Mutating a nanobody against the endoribonuclease YbeY

The target is YbeY, an endoribonuclease from an unclassified Nitrospirota bacterium. The site spans strands, helices and neighboring loops, mixing hydrophobic and charged side chains.

Target sequence: MPVVLQNRQRVVALDRVWLRRTAEAVLSAARADDAELSLVLVSDRRMRALNRRYRKKDRATDVLAFPLTPSYTLPPRGGGKGEGTRPSSPPMLLGDVVISVPTARRQAAELGHGLREELRRLLVHAVLHLMGYDHERGPRDAALMARKEQAILKALGGRVRVGVQE

Starting nanobody: EVQLVESGGGLVQPGGSLRLSCAASGFTFSDYAMSWVRQAPGKGLEWIGRIHSDGFLLYNPSLESLVTISRDNSKNTLYLQMNSLRAEDTATYYCARYGSYRVRGSGGKNYWGQGTTVTVSS

Predicted structure:
Amino acid sequence: MPVVLQNRQRVVALDRVWLRRTAEAVLSAARADDAELSLVLVSDRRMRALNRRYRKKDRATDVLAFPLTPSYTLPPRGGGKGEGTRPSSPPMLLGDVVISVPTARRQAAELGHGLREELRRLLVHAVLHLMGYDHERGPRDAALMARKEQAILKALGGRVRVGVQE
Amino acid sequence: EVQLVESGGGLVQPGGSLRLSCAASGFTFSDYAMSWVRQAPGKGLEWIGRIHSDGFLLYNPSLESLVTISRDNSKNTLYLQMNSLRAEDTATYYCARYGSYRVRGSGGKNYWGQGTTVTVSS
Repeated sequence: MPVVLQNRQRVVALDRVWLRRTAEAVLSAARADDAELSLVLVSDRRMRALNRRYRKKDRATDVLAFPLTPSYTLPPRGGGKGEGTRPSSPPMLLGDVVISVPTARRQAAELGHGLREELRRLLVHAVLHLMGYDHERGPRDAALMARKEQAILKALGGRVRVGVQE
Repeated sequence: EVQLVESGGGLVQPGGSLRLSCAASGFTFSDYAMSWVRQAPGKGLEWIGRIHSDGFLLYNPSLESLVTISRDNSKNTLYLQMNSLRAEDTATYYCARYGSYRVRGSGGKNYWGQGTTVTVSS
């Protein structure tokens, strides 16, 4: 199962078949065909609790990513600190993506596109974070991640209009 | 140095129960989500579930009726309770710490233990 999808909110109706297929397409476009992703959809209340716990910000955010595979697409660079021992066999457990669907809907409206387009953009952003990209390390890393986001969105037939939310 | 050490594996008969432990050290345990993952002989990795430090739990739906994940933040320990074990539950069981991409400067990398082996056999 390349995508384990769990919907833990009932505030916004979702097309689960479309969402699963979109997440699978994102993995393929990111050249992570041997990876598995856990995708969890939550309400603002659950997201606020998670964001407070892990980022110390008492507000909802659109997406959080929890990696299990530290350097999926990047080669190891000599004894990376804190990497630990992990199994090397497929599937590669990329990690978990948690999306607040009510926040995504509001952001989609503010940005002038549909919820499906916003979810696609959030998935691409989160998957790249799970793969080791980090736009917060400096301008060079931010540009690298943005270029990769644009390439993946183009491969999916979408257009990159705005950067991903923090 | 971050360390995750699983224990409690061994031989158990079908229908039996087993509790695995994962002792964590070298980091603030309550700041991280934790996972159990297993690998049966000759098979790929199978995610079992995730537990957040506030107790929010998510299970692999295929395993949810068979397992209970818990954590004791005061003892830096993650637990996996397994019941009604079957031969197909024979696997190496790994404890893993999630990373976080949003935590600047805190070392938001993931880690895996070396695993403990559970054999379900007569």

Numbering is sequential along each chain, not by an antibody scheme. Every structure here is computed, and every effect comes from comparing modelled interfaces rather than from measurement. Each design mutates the incumbent, the best binder so far.

1. Should the binder with tyrosine in place of Asn110 be expected to bind worse than the incumbent? Yes, far worse. In CDR3, Asn110 rests against the target loop of Leu68, Thr69 and Pro70. The variant has no reliable pose, perhaps because the large ring does not fit there.

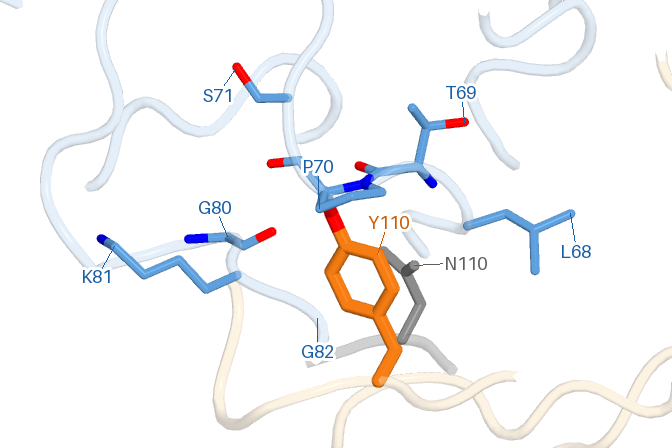
Tyrosine in place of Asn110 near target Leu68, Thr69 and Pro70, with the old side chain gray, the new one orange and target residues blue. Dashes in these pictures mark polar contacts in a single prediction; the discussion ignores those that don't recur across predictions.

2. Is the design with proline in place of Ser53 and isoleucine in place of Leu57 worth pursuing? No, it is predicted to bind worse. In CDR2, Ser53 hydrogen-bonds to target Arg53 and, through backbone, Tyr54, while Leu57 only grazes target Arg8. Proline cannot donate hydrogen bonds, but the new pose is uncertain and either mutation could be responsible.

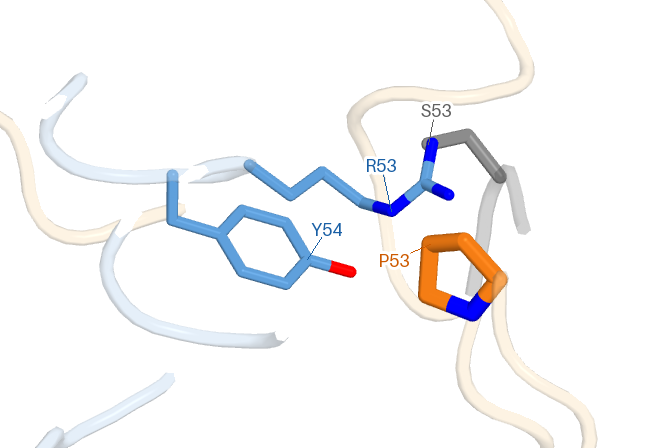
Proline in place of Ser53, with target Arg53 and Tyr54.

3. With aspartate in place of both Phe56 and Arg97, is predicted binding increased, decreased or unchanged? Sharply decreased. Phe56 in CDR2 lies against target Arg46 and Leu50, whereas Arg97 in CDR3 hardly reaches target Leu68. No dependable pose emerges; lost packing and added negative charge are both plausible causes.

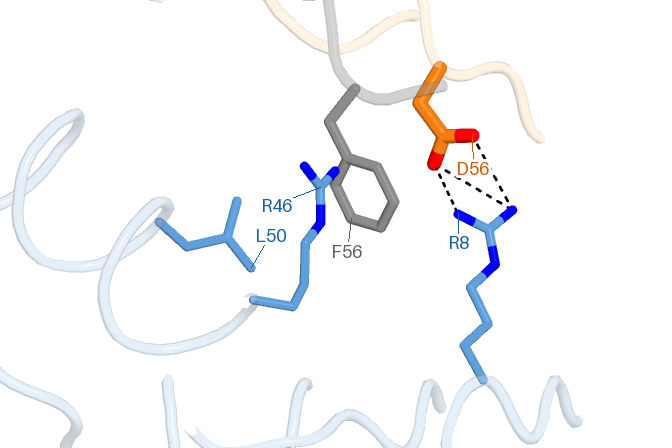
Aspartate in place of Phe56, with target Arg8, Arg46 and Leu50.

4. Should tryptophan in place of Ala96 and serine in place of Arg97 weaken predicted binding? Yes, greatly. Both original CDR3 residues merely brush target Leu68, and the variant cannot be placed confidently, so the contacts do not explain the loss.

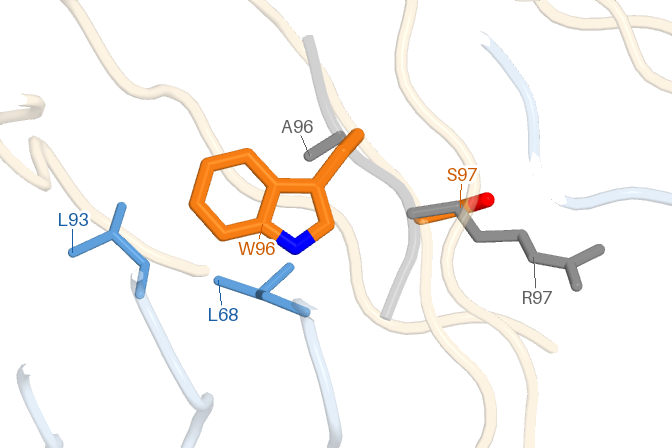
Tryptophan in place of Ala96 and serine in place of Arg97, laid onto the earlier pose, with target Leu68 and Leu93.

5. Is phenylalanine in place of His52, with leucine in place of Phe56, worth pursuing? No, modelled binding is far worse. His52 in CDR2 nestles against target Leu50, Tyr54 and Phe66 and hydrogen-bonds to that tyrosine. Phenylalanine cannot make this bond, which may matter, but the ring at binder position 56 is also gone and the pose is unresolved.

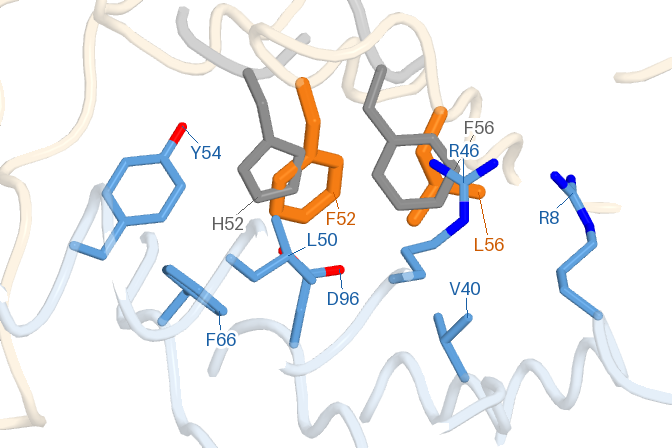
Phenylalanine in place of His52 and leucine in place of Phe56, with target Arg46, Leu50, Tyr54 and Phe66.

6. How does predicted binding change with valine in place of both Tyr98 and Ser100? It decreases steeply. In CDR3, Tyr98 contacts target Phe66 and Leu68 and hydrogen-bonds to Asp96, while Ser100 skims target Ala65 and Pro67. Losing the ring is a plausible cause, though the paired mutations and an uncertain pose leave this open.

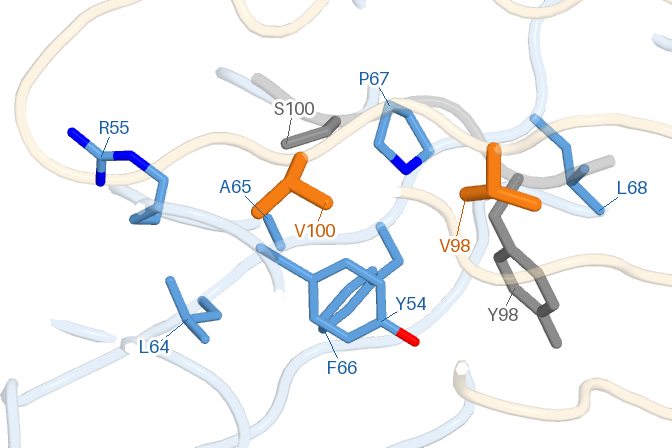
Valine in place of Tyr98 and Ser100, with target Ala65, Phe66, Pro67 and Leu68.

7. Is the design with tyrosine in place of Phe56 expected to bind worse than the incumbent? Yes, worse. Only a hydroxyl is added to the ring beside target Arg46 and Leu50, yet no trustworthy pose results. This spot may tolerate extra length or polarity poorly.

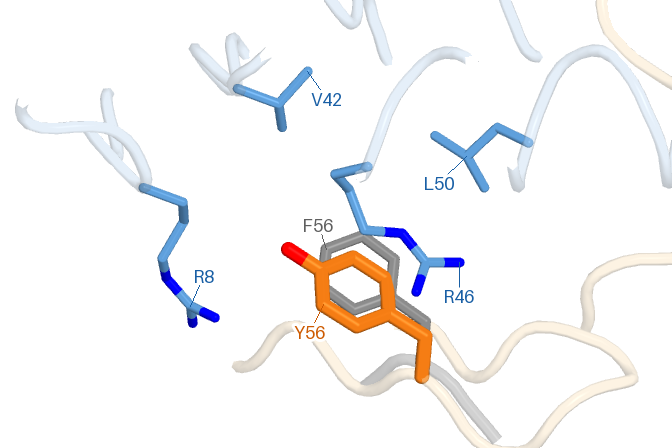
Tyrosine in place of Phe56, with target Arg8, Val42, Arg46 and Leu50.

8. Does aspartate in place of Asn110 merit pursuing? No, it is predicted to bind worse. Aspartate has nearly the same shape, so its charge may be unwelcome against target Leu68, Thr69 and Pro70, although its own contacts cannot be assigned.

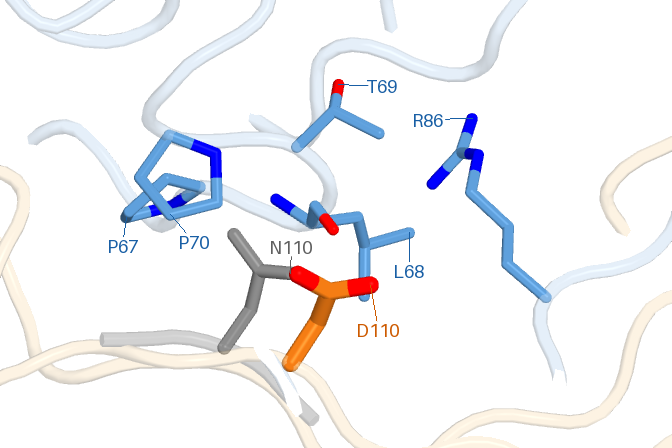
Aspartate in place of Asn110, with target Leu68, Thr69 and Pro70.

9. Do aspartate in place of Tyr98 and serine in place of Asn110 raise, lower or preserve predicted binding? They lower it greatly. Both original residues lean on the target stretch from Phe66 to Pro70. Smaller polar replacements may cover it poorly, but the pose is unreliable and their effects cannot be separated.

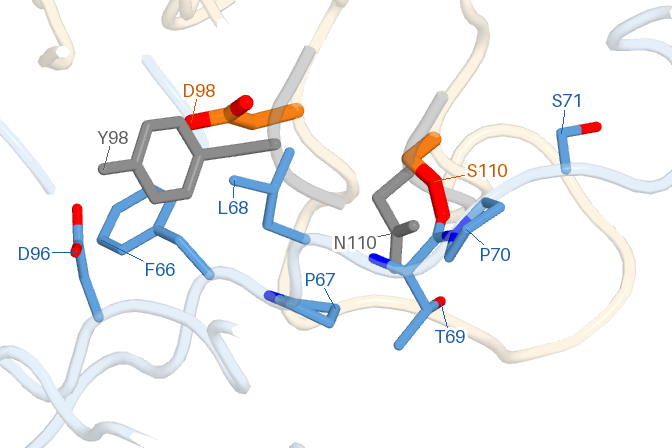
Aspartate in place of Tyr98 and serine in place of Asn110, with target Phe66, Leu68, Pro70 and Asp96.

10. Should histidine in place of Tyr98 weaken predicted binding? No, this design is expected to bind better and becomes the incumbent. Histidine stays against target Phe66 and Leu68, trading the hydrogen bond with Asp96 for one to the Phe66 backbone. A compact polar ring seems to suit this space. Binder Tyr101 also gains a hydrogen bond to target His129 while leaving Leu64.

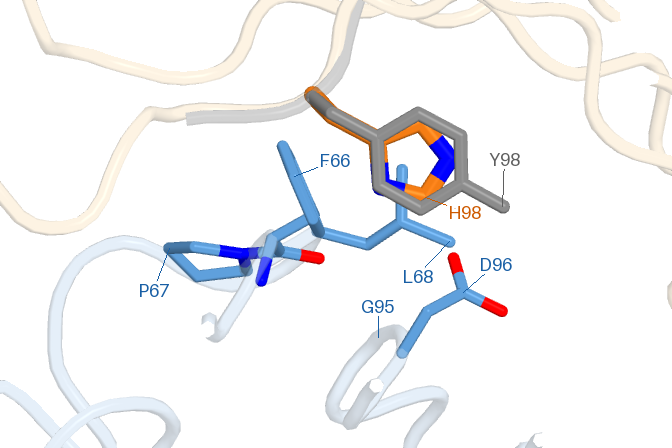
Histidine in place of Tyr98, with target Phe66, Leu68 and Asp96.

11. Is proline in place of Asn110 worth pursuing? Yes, predicted binding is far better, and the mutation is carried forward. Proline gives up a hydrogen bond to the target's Leu68 backbone but adds Pro67 to the packing against Leu68, Thr69 and Pro70. Its small, rigid, nonpolar ring probably matches this loop and may steady CDR3.

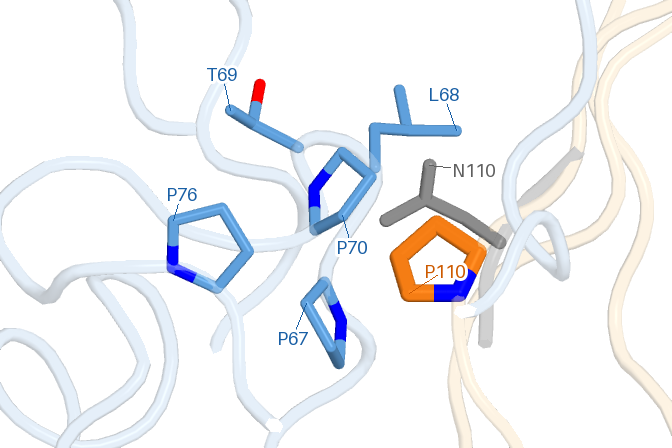
Proline in place of Asn110, with target Pro67, Leu68, Thr69 and Pro70.

12. With proline in place of Ser53 and glycine in place of Val103, is predicted binding increased, decreased or unchanged? About unchanged, so the incumbent stays. Proline still touches target Arg53 but loses serine's hydrogen bonds, and glycine in CDR3 drops valine's contacts with target Val63, His125 and His129. Gains elsewhere, including a backbone hydrogen bond from binder Ala33 to target Tyr54, may compensate.

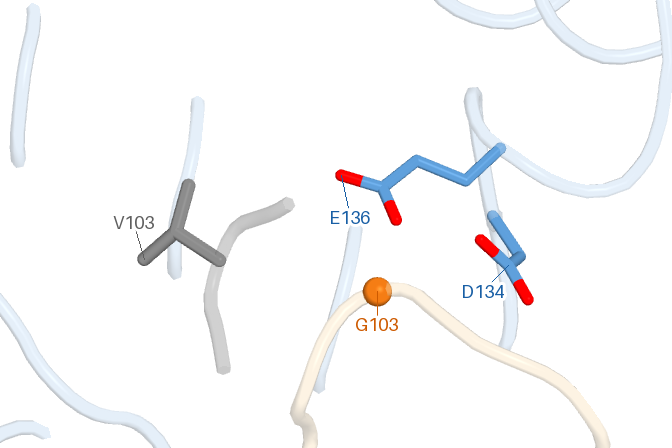
Glycine in place of Val103, the old binder laid onto the new pose, with target Asp134 and Glu136.

13. Is the design with leucine in place of both Ala33 and Phe56 expected to bind worse? No, better, and it becomes the incumbent. In CDR1, Leu33 reaches target Phe66 and Asp96, apparently filling space that alanine leaves empty. Binder Leu56 keeps target Arg46 and exchanges Val42 for Arg8, while binder His52 gains a hydrogen bond to target Asp96. Neither mutation can be credited alone.

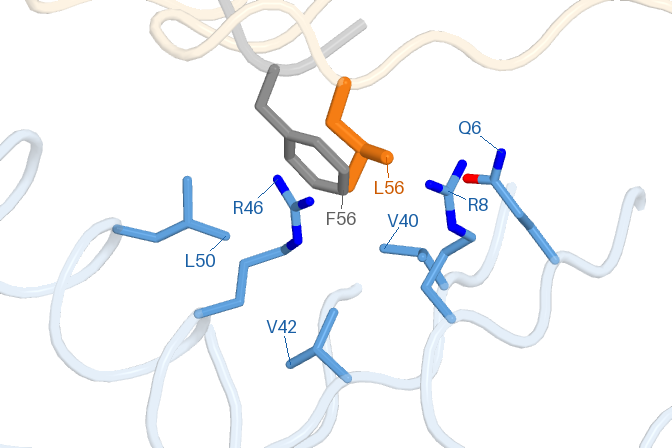
Leucine in place of Phe56, with target Arg8, Val42 and Arg46.

14. Is serine in place of Arg102 worth keeping? No, modelled binding is worse. This CDR3 arginine forms a salt bridge with target Glu136, despite lying near the target's positive Arg55. Serine touches Arg55 but loses the bridge, suggesting that the attraction outweighs the repulsion.

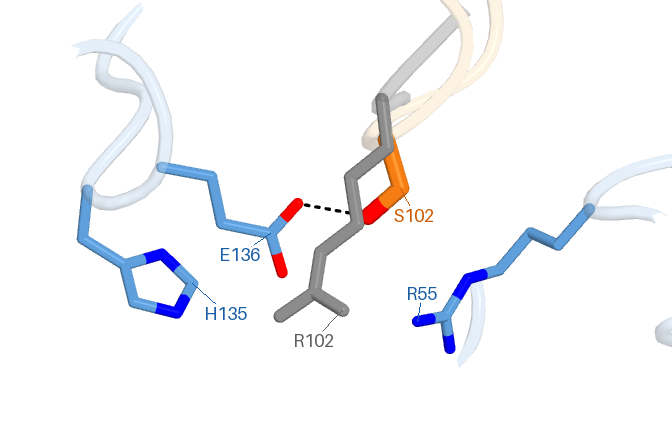
Serine in place of Arg102, with target Arg55, His135 and Glu136.

15. Does aspartate in place of Ser30 raise, lower or preserve predicted binding? It roughly preserves it, and the incumbent stays. Either residue at this CDR1 position only grazes target Arg53, so the added charge makes no salt bridge.

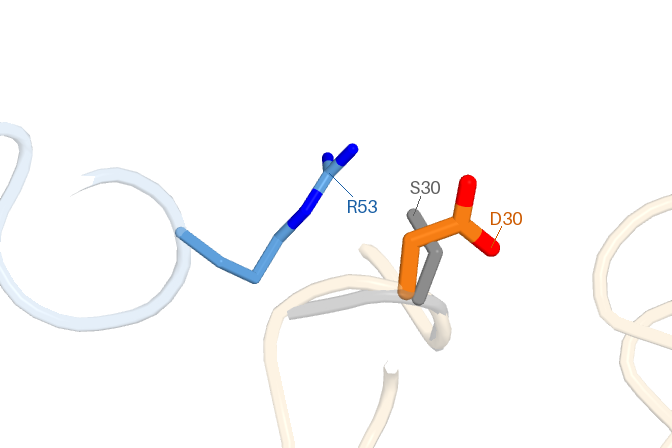
Aspartate in place of Ser30, with target Arg53.

16. Should glutamate in place of Asp31 and alanine in place of Gly99 weaken predicted binding? No, it stays about the same, and neither is adopted. In CDR1, glutamate keeps the salt bridge to target Lys56 but loses that to Arg53. In CDR3, alanine retains the backbone hydrogen bond with target Pro67 and adds packing there. The changes may offset each other.

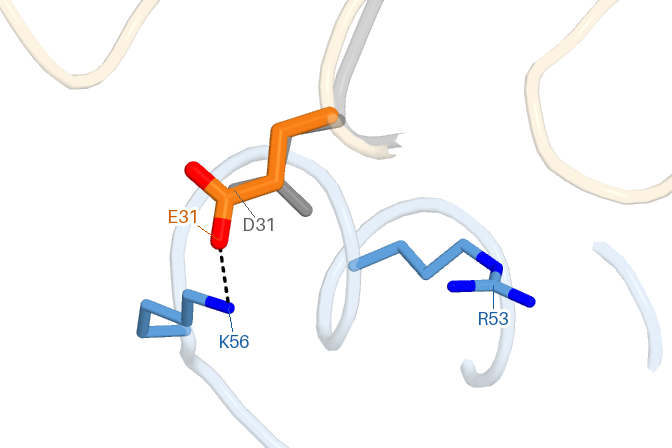
Glutamate in place of Asp31, with target Arg53 and Lys56.

17. Is histidine in place of Lys109 worth pursuing? Not for predicted binding, which is essentially unchanged. The CDR3 lysine's salt bridge to target Glu83 gives way to a faint contact with target Arg77, so that bridge probably contributes little.

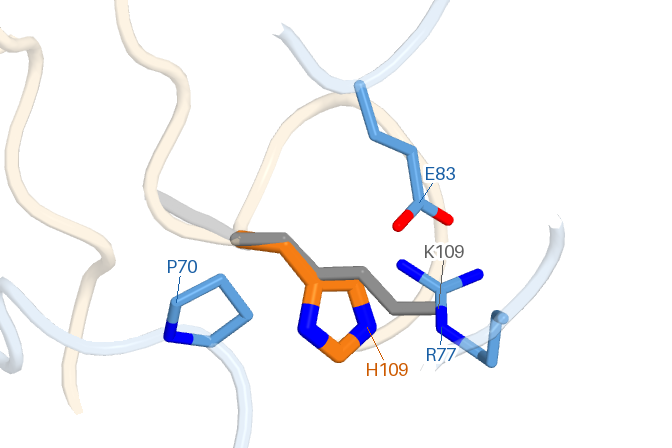
Histidine in place of Lys109, with target Pro70, Arg77 and Glu83.

18. With glutamine in place of Leu33, is predicted binding increased, decreased or unchanged? Decreased. Glutamine still meets target Phe66 and Asp96 and even hydrogen-bonds to the latter. Burying a polar amide beside the phenyl ring may cost more than that bond returns, and binder His98 also loses contact with target Pro67.

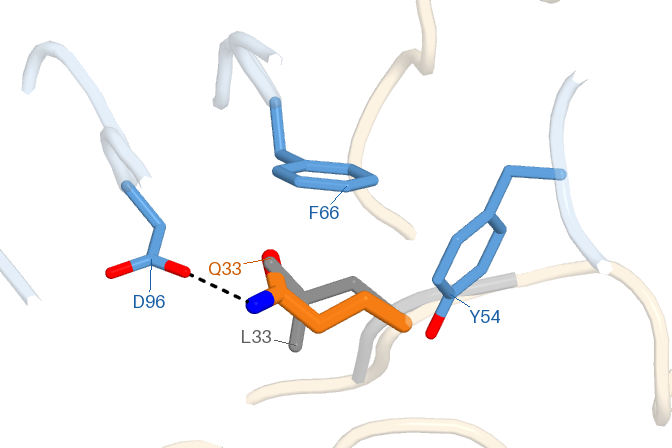
Glutamine in place of Leu33, with target Tyr54, Phe66 and Asp96.

The best design overall is design 13, with leucine in place of Ala33 and Phe56, histidine in place of Tyr98 and proline in place of Asn110. Its interface is confidently modelled, and it is predicted to bind far better than the starting nanobody.

Final sequence: EVQLVESGGGLVQPGGSLRLSCAASGFTFSDYLMSWVRQAPGKGLEWIGRIHSDGLLLYNPSLESLVTISRDNSKNTLYLQMNSLRAEDTATYYCARHGSYRVRGSGGKPYWGQGTTVTVSS

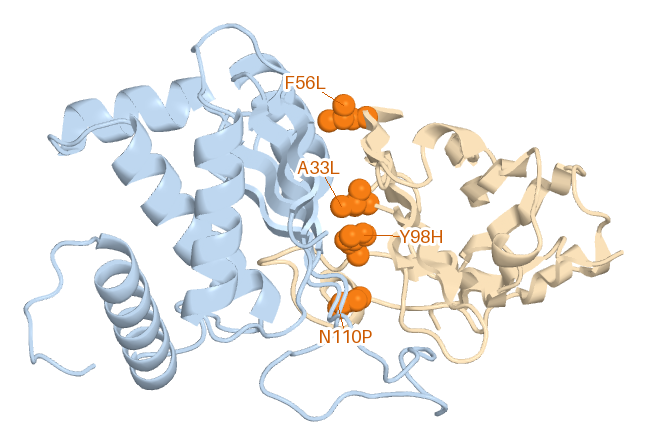
The final complex, with the target pale blue, the binder pale orange and the mutated side chains as orange spheres.

The predictions favor a binder that fits closely along target Phe66 to Pro70, using compact rings: histidine at binder position 98 and, above all, proline at 110. They also favor the leucine pair at binder positions 33 and 56, against target Phe66 and Arg46 respectively, and arginine at 102 opposite target Glu136. The modelled interface further draws on binder His52 hydrogen-bonding to target Tyr54 and Asp96, an acid at binder position 31 facing target Lys56, and hydrophobic framework residues around target Leu93.

In the binder, the predictions argue against tyrosine or aspartate at 110, tyrosine at 56, glutamine at 33 and serine at 102. Replacing His52 or Arg97, or removing the ring at 98, also looks risky, though that evidence comes only from paired mutations.